The target is a flavodoxin-like domain-containing protein from Candidatus Diapherotrites archaeon, and the binder is a 79-residue minibinder.

Target sequence: MKKVLIAYYSFGETKSVADRINKILEKEMSSQIFLIEDKKNYSIKDQFKKEKELELKNPVPSMKEIDYLFIGSPIVSFSSAPIVNVFLKNLNQKELSNKKIFLFATGIGLPGNTIKKMRGILSMNGIDVEKDRVFSSIFRFDEKKLKEVDEFIKETIKK

Starting binder sequence: SLREYERQGRRLYREVAPEDRPALLRKHNIIRTFIEAFAERLEEEGDEETEERLDAAREEARQFIARVAEAVRELRRRQ

The predicted pose of the binder on its target:
């Protein structure tokens, strides 16, 4: 049985996407969620003000037993959330060798470079990303939007 | 400006379906939070990166208002 870790930070819709991914994958795999949080529980506003001081509340878990890693971030000021960047920088390349890594991001209906930022950080550590997807809407994420998550999972896992 | 952004939002969001208003307000407030955060950071530590992020957050506000206004116009056309 494949093992999946879904790591994300959210103040809104990223949780909805992460929950949907987990719901789909737990039918066929051992799926777990890891909440990316900063040690001091800074709001998104304070994360930007205190960016250099951010530390993970919980250390990055061991990836040795994980086959698939999903990493999610909201699109924030056209980029990834600061605490997600900290998580990405703390990933151990040795443990992720031969693992499949996927990125997702959620937006408010506007374009952004969040995926590019996340890929760039991973690339600096020699970590390749298998696939990524942005889910974006000015409205709430309804069932139509969440079905786009189902399509993403079909494209990533059932190839 | 923030005052104009708030005024435009209040006017537009009333015209959207009630079930969608909470999401619009949340997203509106998130963008305001970014503008405030970068404005405060710029005042404390004026640097080019912070200026660029503040400009980006202000553009995000303009684009969000424009996208909501477009959605409202589409609803009116169907009525």
């Amino acid at each position: 049985m494949k093992k999946v870790l879904i790591a994300y930070y959210s103040f809104g819709e990223t949780k909805s996407v992460a929950d949907r991914i987990n719901k789909i994958l737990e039918k066929e795999m051992s799926s777990q969620i890891f909440l990316i949080e900063d040690k001091k529980n800074y709001s998104i506003k304070d994360q930007f003000k205190k960016e250099k001081e951010l530390e993970l509340k919980n250390p990055v878990p061991s990836m040795k037993e994980i086959d698939y890693l999903f990493i999610g971030s909201p699109i924030v000021s056209f980029s990834s959330a600061p605490i997600v960047n900290v998580f990405l920088k703390n990933l151990n390349q040795k443990e992720l060798s031969n693992k499949k890594i996927f990125l997702f991001a959620t937006g408010i209906g506007l374009p952004g470079n969040t995926i590019k930022k996340m890929r760039g950080i991973l690339s600096m550590n020699g970590i390749d990303v298998e696939k990524d997807r942005v889910f974006s809407s000015i409205f709430r994420f309804d069932e139509k939007k969440l079905k786009e998550v189902d399509e993403f999972i079909k494209e990533t896992i059932k190839k | 400006s923030l005052r104009e952004y708030e005024r435009q939002g209040r006017r537009l969001y009333r015209e959207v379906a009630p079930e969608d208003r909470p999401a619009l307000l949340r997203k509106h407030n998130i963008i305001r939070t970014f503008i405030e955060a970068f404005a405060e950071r710029l005042e404390e530590e004026g640097d080019e990166e912070t200026e660029e992020r503040l400009d980006a957050a202000r553009e995000e506000a303009r684009q969000f208002i424009a996208r909501v206004a477009e959605a409202v116009r589409e609803l009116r056309r169907r009525q």

All structures and binding outcomes described here are computed, not measured.

The first round combines four binder mutations: Val16 to Gln in a loop, Arg26 to Lys in helix 2, and Glu60 to Leu and Phe64 to Met in helix 3. In the starting design, Val16 makes only slight contact with target Phe139, Arg26 forms a salt bridge with target Glu13, Glu60 lies against target Phe78 and Leu110, and Phe64 covers target Ile138. With these mutations, the binder is predicted to bind the target far less tightly, so the starting design remains the running best. The model finds no reliable placement for the variant, so the loss cannot be traced to any one position.

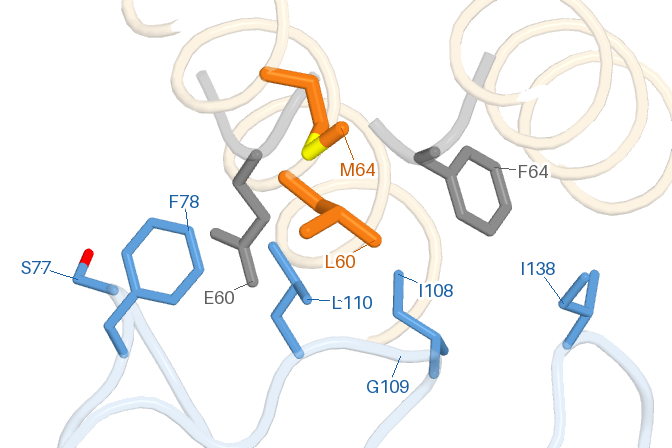
Glu60 to Leu and Phe64 to Met in the binder, old side chains gray and new ones orange, with target Ser77, Phe78, Ile108, Gly109, Leu110 and Ile138 in blue. The close-ups each come from a single predicted structure, whose polar contacts are dashed; the text goes by what most predictions agree on, which may be fewer bonds.

The next round tests Arg3 to Glu in helix 1, Asp20 to Asn in helix 2, and Arg53 to Met and Glu60 to Thr in helix 3. Arg3 has no steady target contact, and Asp20 rests on target Phe139. Arg53 covers target Phe48 and pairs with target Glu51, while Glu60 touches Phe78 and Leu110. The combination is likely a setback, by prediction, and is not carried forward. Met53 keeps Phe48 but cannot pair with Glu51, and the salt bridge from binder Lys27 to target Glu13 also disappears. Lost charge pairing may contribute, though the four mutations are not separated.

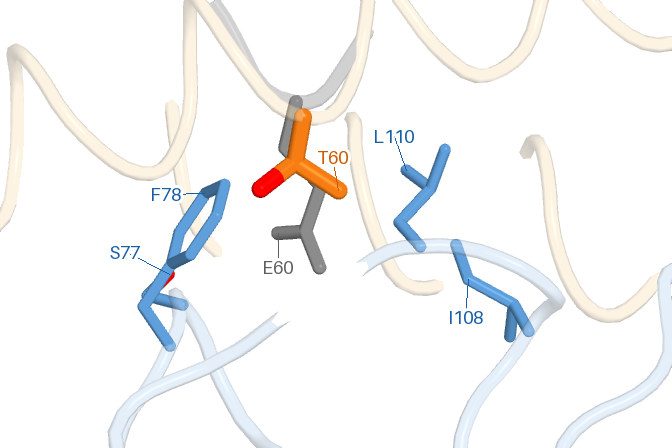
Glu60 to Thr in the binder, near target Ser77, Phe78, Ile108 and Leu110.

A single mutation follows: Phe34 to Met, in helix 2. Phe34 sits against target Ile44, Phe48 and Val76. The predicted effect on binding is favorable, and Met34 enters the running best. It keeps Phe48 and Val76 and exchanges Ile44 for Lys45. A flexible, unbranched side chain plausibly suits this mixed surface better than a rigid ring.

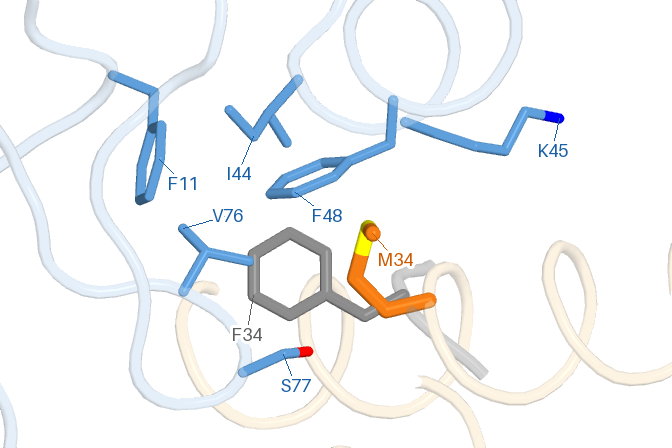
Phe34 to Met in the binder, with target Phe11, Ile44, Lys45, Phe48, Val76 and Ser77.

Two helix 3 mutations come next, Glu60 to Tyr and Arg67 to Gln. Glu60 now hydrogen-bonds to the backbone of target Ser77 and touches Phe78 and Leu110; Arg67 hydrogen-bonds to the backbone of Gly109 and lies over Gly109, Leu110 and Ile138. The variant is expected to about equal the running best in binding the target, and neither mutation is kept. Tyr60 spreads over Ser77, Phe78, Ile108 and Leu110, while Gln67 retains only Leu110. Added aromatic contact may offset the lost polar ones.

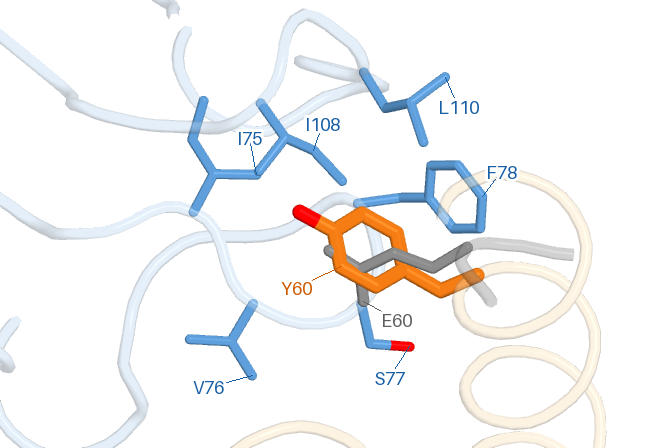
Glu60 to Tyr in the binder, with target Ile75, Val76, Ser77, Phe78, Ile108 and Leu110.

The following round pairs Ala57 to Gly with Glu59 to Leu, both in helix 3. Ala57 only grazes target Ser77, and Glu59 has no steady contact. For this variant the predicted affinity shows a gain, and both mutations are carried forward. Gly57 still only grazes Ser77, but Leu59 now covers target Phe78. That new hydrophobic contact is a likely contributor, although the pair is not tested separately.

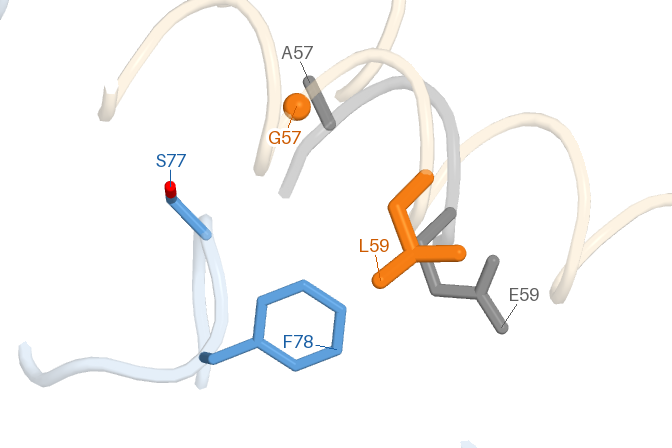
Glu59 to Leu and Ala57 to Gly in the binder, beside target Ser77 and Phe78.

Ile30 to Leu in helix 2 is then combined with Glu60 to Thr in helix 3. Ile30 sits on target Phe11; Glu60 hydrogen-bonds to the backbone of Ser77 and touches Phe78. Evaluated for its effect on binding, the pair draws an unfavorable prediction and is dropped. Leu30 keeps Phe11 and adds Ile44, whereas Thr60 loses the hydrogen bond and has only marginal contact with Phe78, Ile108 and Leu110. The shorter side chain at position 60 is one plausible cause.

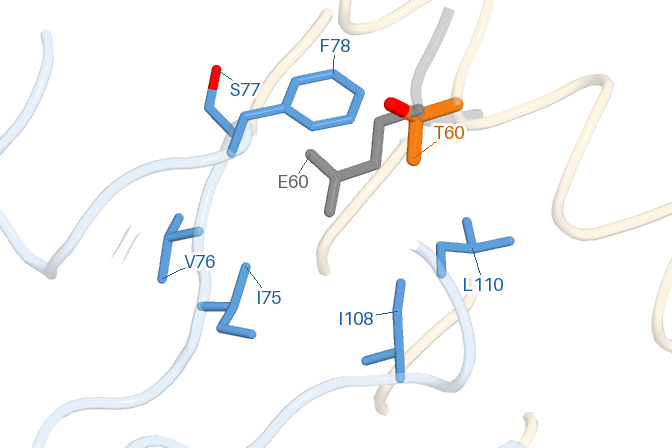
Glu60 to Thr in the binder, with target Ile75, Val76, Ser77, Phe78, Ile108 and Leu110.

Four mutations are made together next: Leu24 to Phe in helix 2, and Arg53 to Met, Ala56 to Asn and Gln63 to Tyr in helix 3. Leu24 touches target Ile138 and Phe139, Arg53 pairs with Glu51, Ala56 meets Phe78, and Gln63 meets Leu110. With this set, the binder is predicted to bind the target more tightly, and all four enter the running best. Phe24 stays on Phe139, and the backbone of Met53 hydrogen-bonds to Ser77. The Asn56 side chain hydrogen-bonds to the backbone of Ser77, and Tyr63 extends across Ile108, Gly109 and Leu110. The broader polar and aromatic contact in helix 3 may outweigh the lost Glu51 pairing, but no single mutation can take the credit.

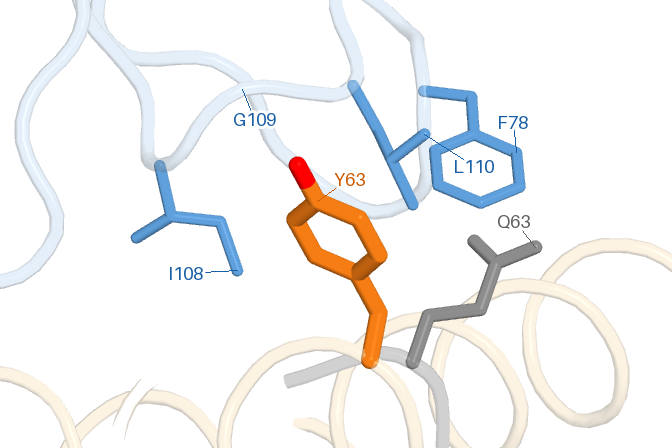
Gln63 to Tyr in the binder, with target Phe78, Ile108, Gly109 and Leu110.

Arg3 to Glu in helix 1 and Asp20 to Asn in helix 2 are now tried without other changes. Arg3 has no steady contact; Asp20 touches target Phe139 and forms a salt bridge with target Arg140. The pair is likely close to a wash, by prediction, and is not adopted. Glu3 also lacks steady contact, and Asn20 keeps Phe139 but gives up the charge pairing, which therefore seems to matter little here.

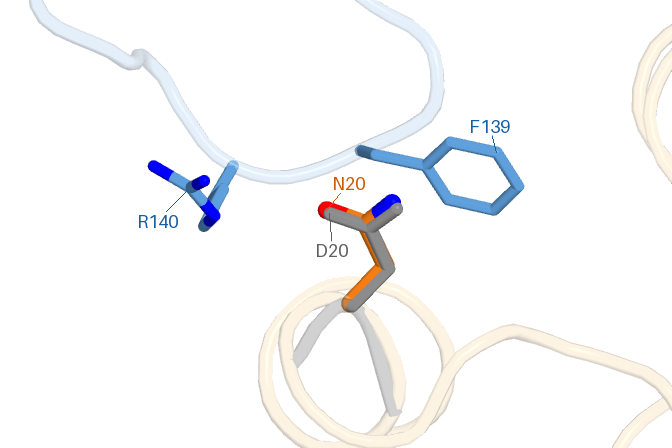
Asp20 to Asn in the binder, with target Phe139 and Arg140.

Gly57 to Ser, in helix 3, is tested alone. Gly57 barely reaches target Ser77. The predicted effect on binding is approximately null, and Gly57 stays. Ser57 makes the same marginal contact, consistent with a small substitution at the edge of the interface.

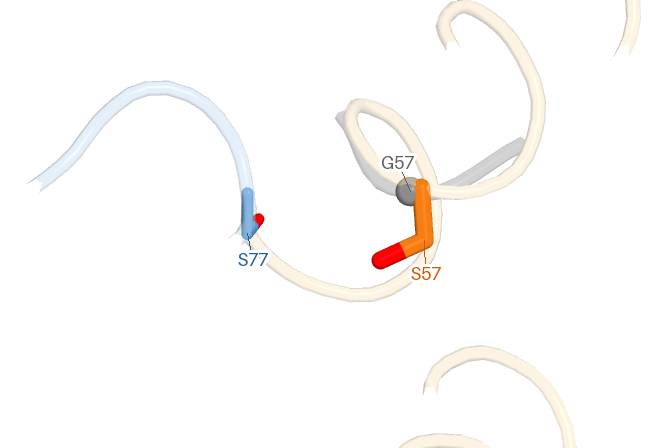
Gly57 to Ser in the binder, beside target Ser77.

The next round changes Arg26 to His and Phe38 to Ile in helix 2, and Thr50 to Ser and Met53 to Leu in helix 3. Arg26 pairs with target Glu13, Phe38 covers Phe48, Thr50 lightly touches Lys50, and the Met53 backbone hydrogen-bonds to Ser77. The variant is expected to fall short of the running best, which is retained. His26 only brushes Phe11, Ile38 only brushes Ser77, and Ser50 has no steady contact; Leu53 gains Phe48 without the backbone hydrogen bond. Loss of the charge pair and the aromatic contact may both contribute.

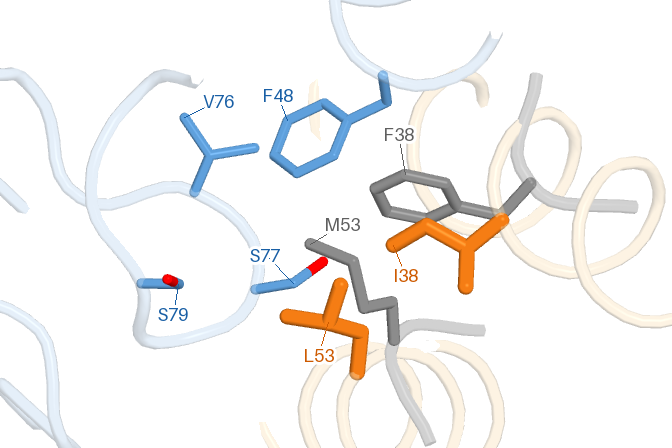
Met53 to Leu and Phe38 to Ile in the binder, with target Phe48, Val76, Ser77 and Ser79.

Asp20 to Glu, Ala37 to Leu and Phe38 to Tyr in helix 2 are combined with Arg67 to Ile in helix 3. Asp20 touches Phe139 and pairs with Arg140, Ala37 contacts Lys45 and Phe48, Phe38 covers Phe48, and Arg67 covers Ile138. The predicted affinity shows a loss, so none is kept. All four new residues retain their main contacts, and Glu20 even adds a hydrogen bond to the backbone of Arg140. Elsewhere, binder Glu40 loses its salt bridge with Lys45 and Phe64 loses Ile138; the contacts do not identify which mutation is responsible.

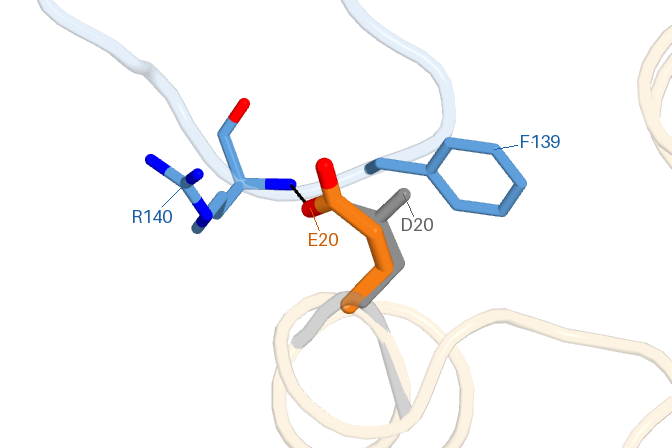
Asp20 to Glu in the binder, with target Phe139 and Arg140.

Ile30 to Leu in helix 2 is paired with Val68 to Thr in helix 3. Ile30 sits on target Phe11 and Val68 on Phe139. Evaluated for its effect on binding, the pair receives a roughly neutral prediction, and the running best is unchanged. Leu30 adds Ile44 and Phe48 to Phe11, and Thr68 keeps Phe139. Similar size at both positions plausibly explains the tolerance.

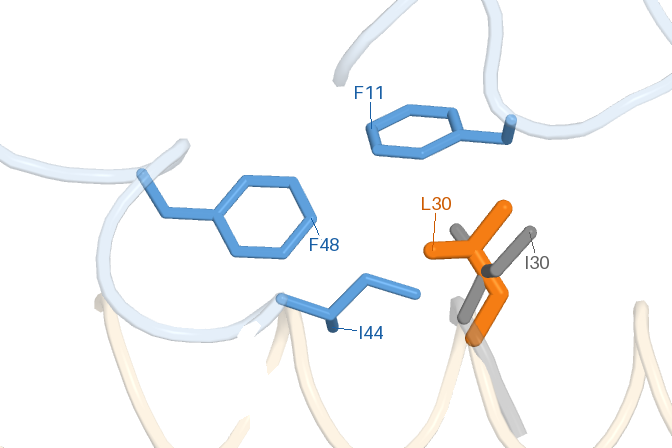
Ile30 to Leu in the binder, with target Phe11, Ile44 and Phe48.

Val16 to Ile in the loop is next combined with Arg67 to Lys in helix 3. Val16 lies on Phe139, and Arg67 on Ile138. With both mutations, the binder is predicted to bind the target about as tightly, and neither is carried forward. Both contacts persist, as might be expected when hydrophobic character at 16 and positive charge at 67 are preserved.

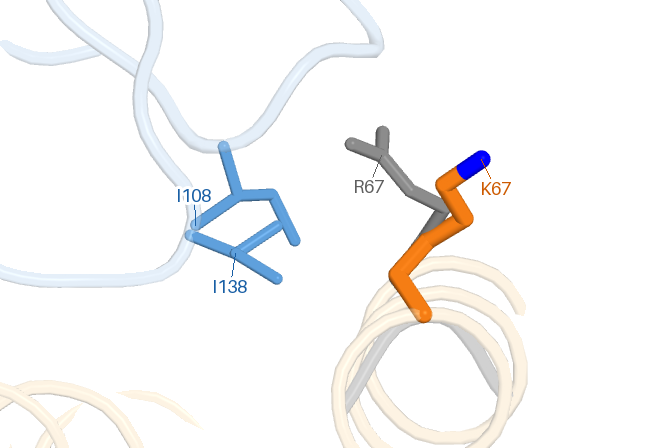
Arg67 to Lys in the binder, with target Ile108 and Ile138.

Two helix 2 mutations follow, Arg26 to Tyr and Arg41 to Val. Arg26 pairs with target Glu13; Arg41 hydrogen-bonds to the backbone of Phe48 and lies against Lys50. The pair is likely a setback, by prediction, and is rejected. Tyr26 turns to Phe11, and Val41 touches only Lys49. Neither replacement can restore the lost charge pair or side-chain hydrogen bond, a plausible reason for the decline.

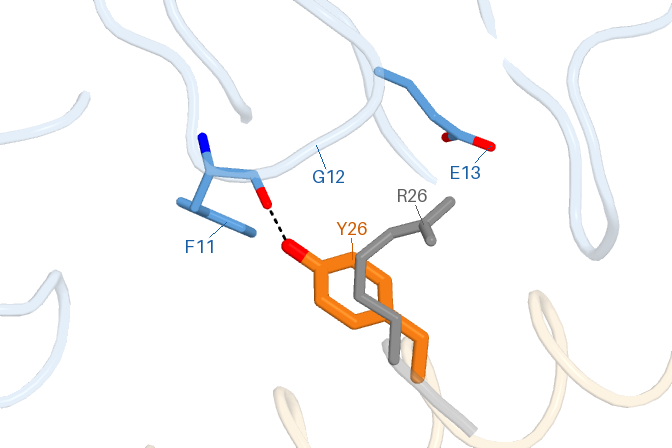
Arg26 to Tyr in the binder, with target Phe11, Gly12 and Glu13.

Met34 to Glu in helix 2 joins Asn56 to Glu, Glu60 to Arg and Phe64 to His in helix 3. Met34 covers Phe48, Val76 and Ser77; Asn56 hydrogen-bonds to the backbone of Ser77 and touches Ser77 and Phe78; Glu60 meets Ile108; Phe64 meets Ile108 and Ile138. The predicted effect on binding is strongly unfavorable, and all four are discarded. Glu34 hydrogen-bonds to the backbone of Ser77 but leaves Phe48, Glu56 keeps only Phe78, Arg60 shifts to Phe78, and His64 loses Ile138. Placing charge in a largely hydrophobic area may be costly, though the shares are unknown.

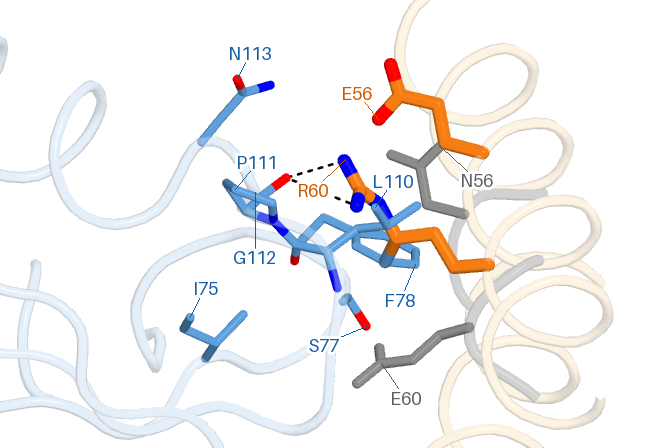
Glu60 to Arg and Asn56 to Glu in the binder, with target Ile75, Ser77, Phe78, Leu110, Pro111, Gly112 and Asn113.

Asp20 to Asn, in helix 2, is now isolated. Asp20 touches Phe139 and pairs with Arg140. The variant is expected to about equal the running best in binding the target, and Asp20 is retained. Asn20 keeps Phe139 without the salt bridge, suggesting that this charge pair contributes little on balance.

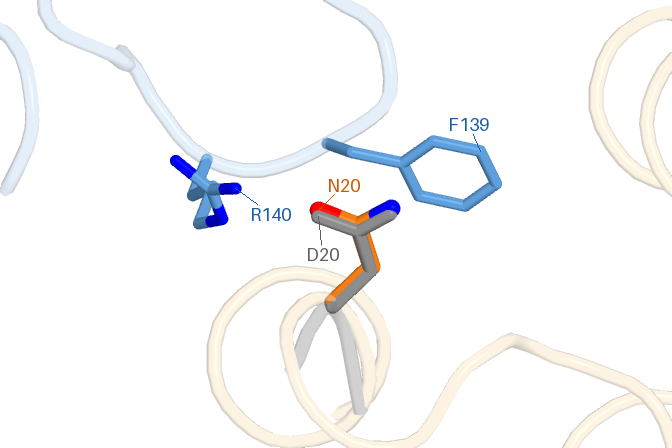
Asp20 to Asn alone in the binder, with target Phe139 and Arg140.

Tyr63 to Trp, in helix 3, is also tested alone. Tyr63 spans target Ile108, Gly109 and Leu110. The predicted affinity is near parity, and Tyr63 stays. Trp63 keeps all three contacts and adds Ile138, so either large aromatic side chain seems to serve here.

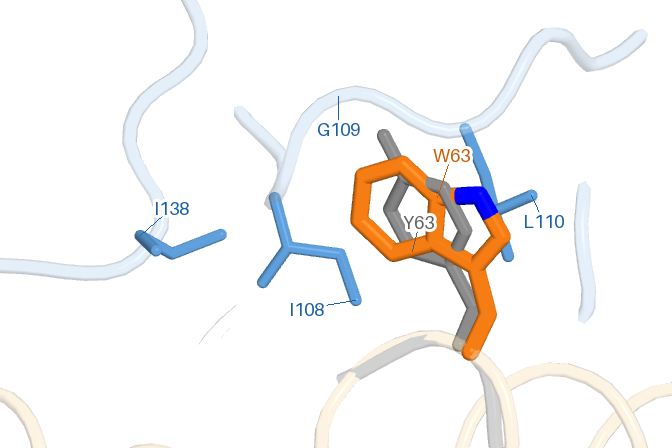
Tyr63 to Trp in the binder, with target Ile108, Gly109, Leu110 and Ile138.

Another round combines Arg26 to Lys in helix 2 with Glu60 to Asp, Tyr63 to His and Phe64 to Ala in helix 3. Arg26 pairs with Glu13, Glu60 touches Ile108, Tyr63 spans Ile108, Gly109 and Leu110, and Phe64 covers Ile108 and Ile138. Evaluated for its effect on binding, the set receives a strongly unfavorable prediction and is not kept. Lys26 only brushes Phe11, Asp60 moves to Phe78, His63 retains only Leu110, and Ala64 barely meets Ile108. Reduced side-chain size across helix 3 probably contributes, alongside the missing charge pair.

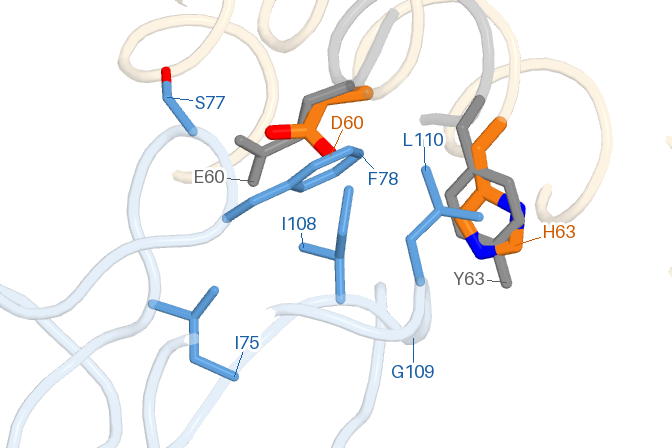
Glu60 to Asp and Tyr63 to His in the binder, with target Ile75, Ser77, Phe78, Ile108, Gly109 and Leu110.

The overall best design carries Leu24 to Phe, Phe34 to Met, Arg53 to Met, Ala56 to Asn, Ala57 to Gly, Glu59 to Leu and Gln63 to Tyr. It is predicted to bind far better than the starting design.

Final binder sequence: SLREYERQGRRLYREVAPEDRPAFLRKHNIIRTMIEAFAERLEEEGDEETEEMLDNGRLEARYFIARVAEAVRELRRRQ

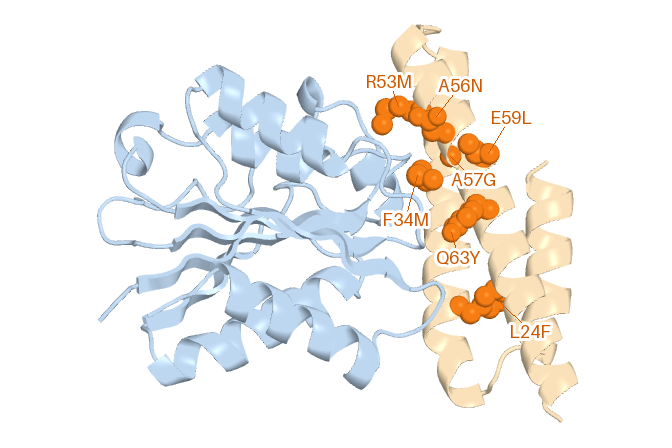
The whole final complex, target pale blue and binder pale orange, with side chains that differ from the starting design as orange spheres.

For this target, the predictions favor a binder that covers the hydrophobic patches with helices 2 and 3 while meeting the polar groups around them. In helix 2, Met34 is the best-supported choice against target Phe48, Val76 and Ser77, since its gain over Phe is isolated; Glu there appears only in a much weaker combination. Arg26 is worth keeping opposite target Glu13: Lys, His and Tyr all appear in losing sets and lose the salt bridge wherever a pose is available, though never as single mutations. Phe38 also merits caution, since Ile and Tyr occur only in losing combinations.

In helix 3, a large aromatic residue at position 63 suits Ile108, Gly109 and Leu110, with Tyr and Trp nearly equivalent. Leu59 over Phe78 and Asn56 beside Ser77 belong to improving sets, but their separate value is unproven. Phe64 appears worth preserving over Ile108 and Ile138, because Met, His and Ala occur only in much weaker variants. Position 60 remains unresolved: Leu, Thr, Arg and Asp all appear in losing sets, while Tyr alongside Gln67 is about even.

Some positions look permissive. Asp20 tolerates Asn, Gly57 tolerates Ser, and conservative changes at 16, 30, 67 and 68 are roughly neutral in the pairs tested. The predictions advise against giving up the Arg26 charge pair, shrinking the aromatic residues of helix 3, or placing acidic side chains against the hydrophobic surface around Phe48 and Phe78.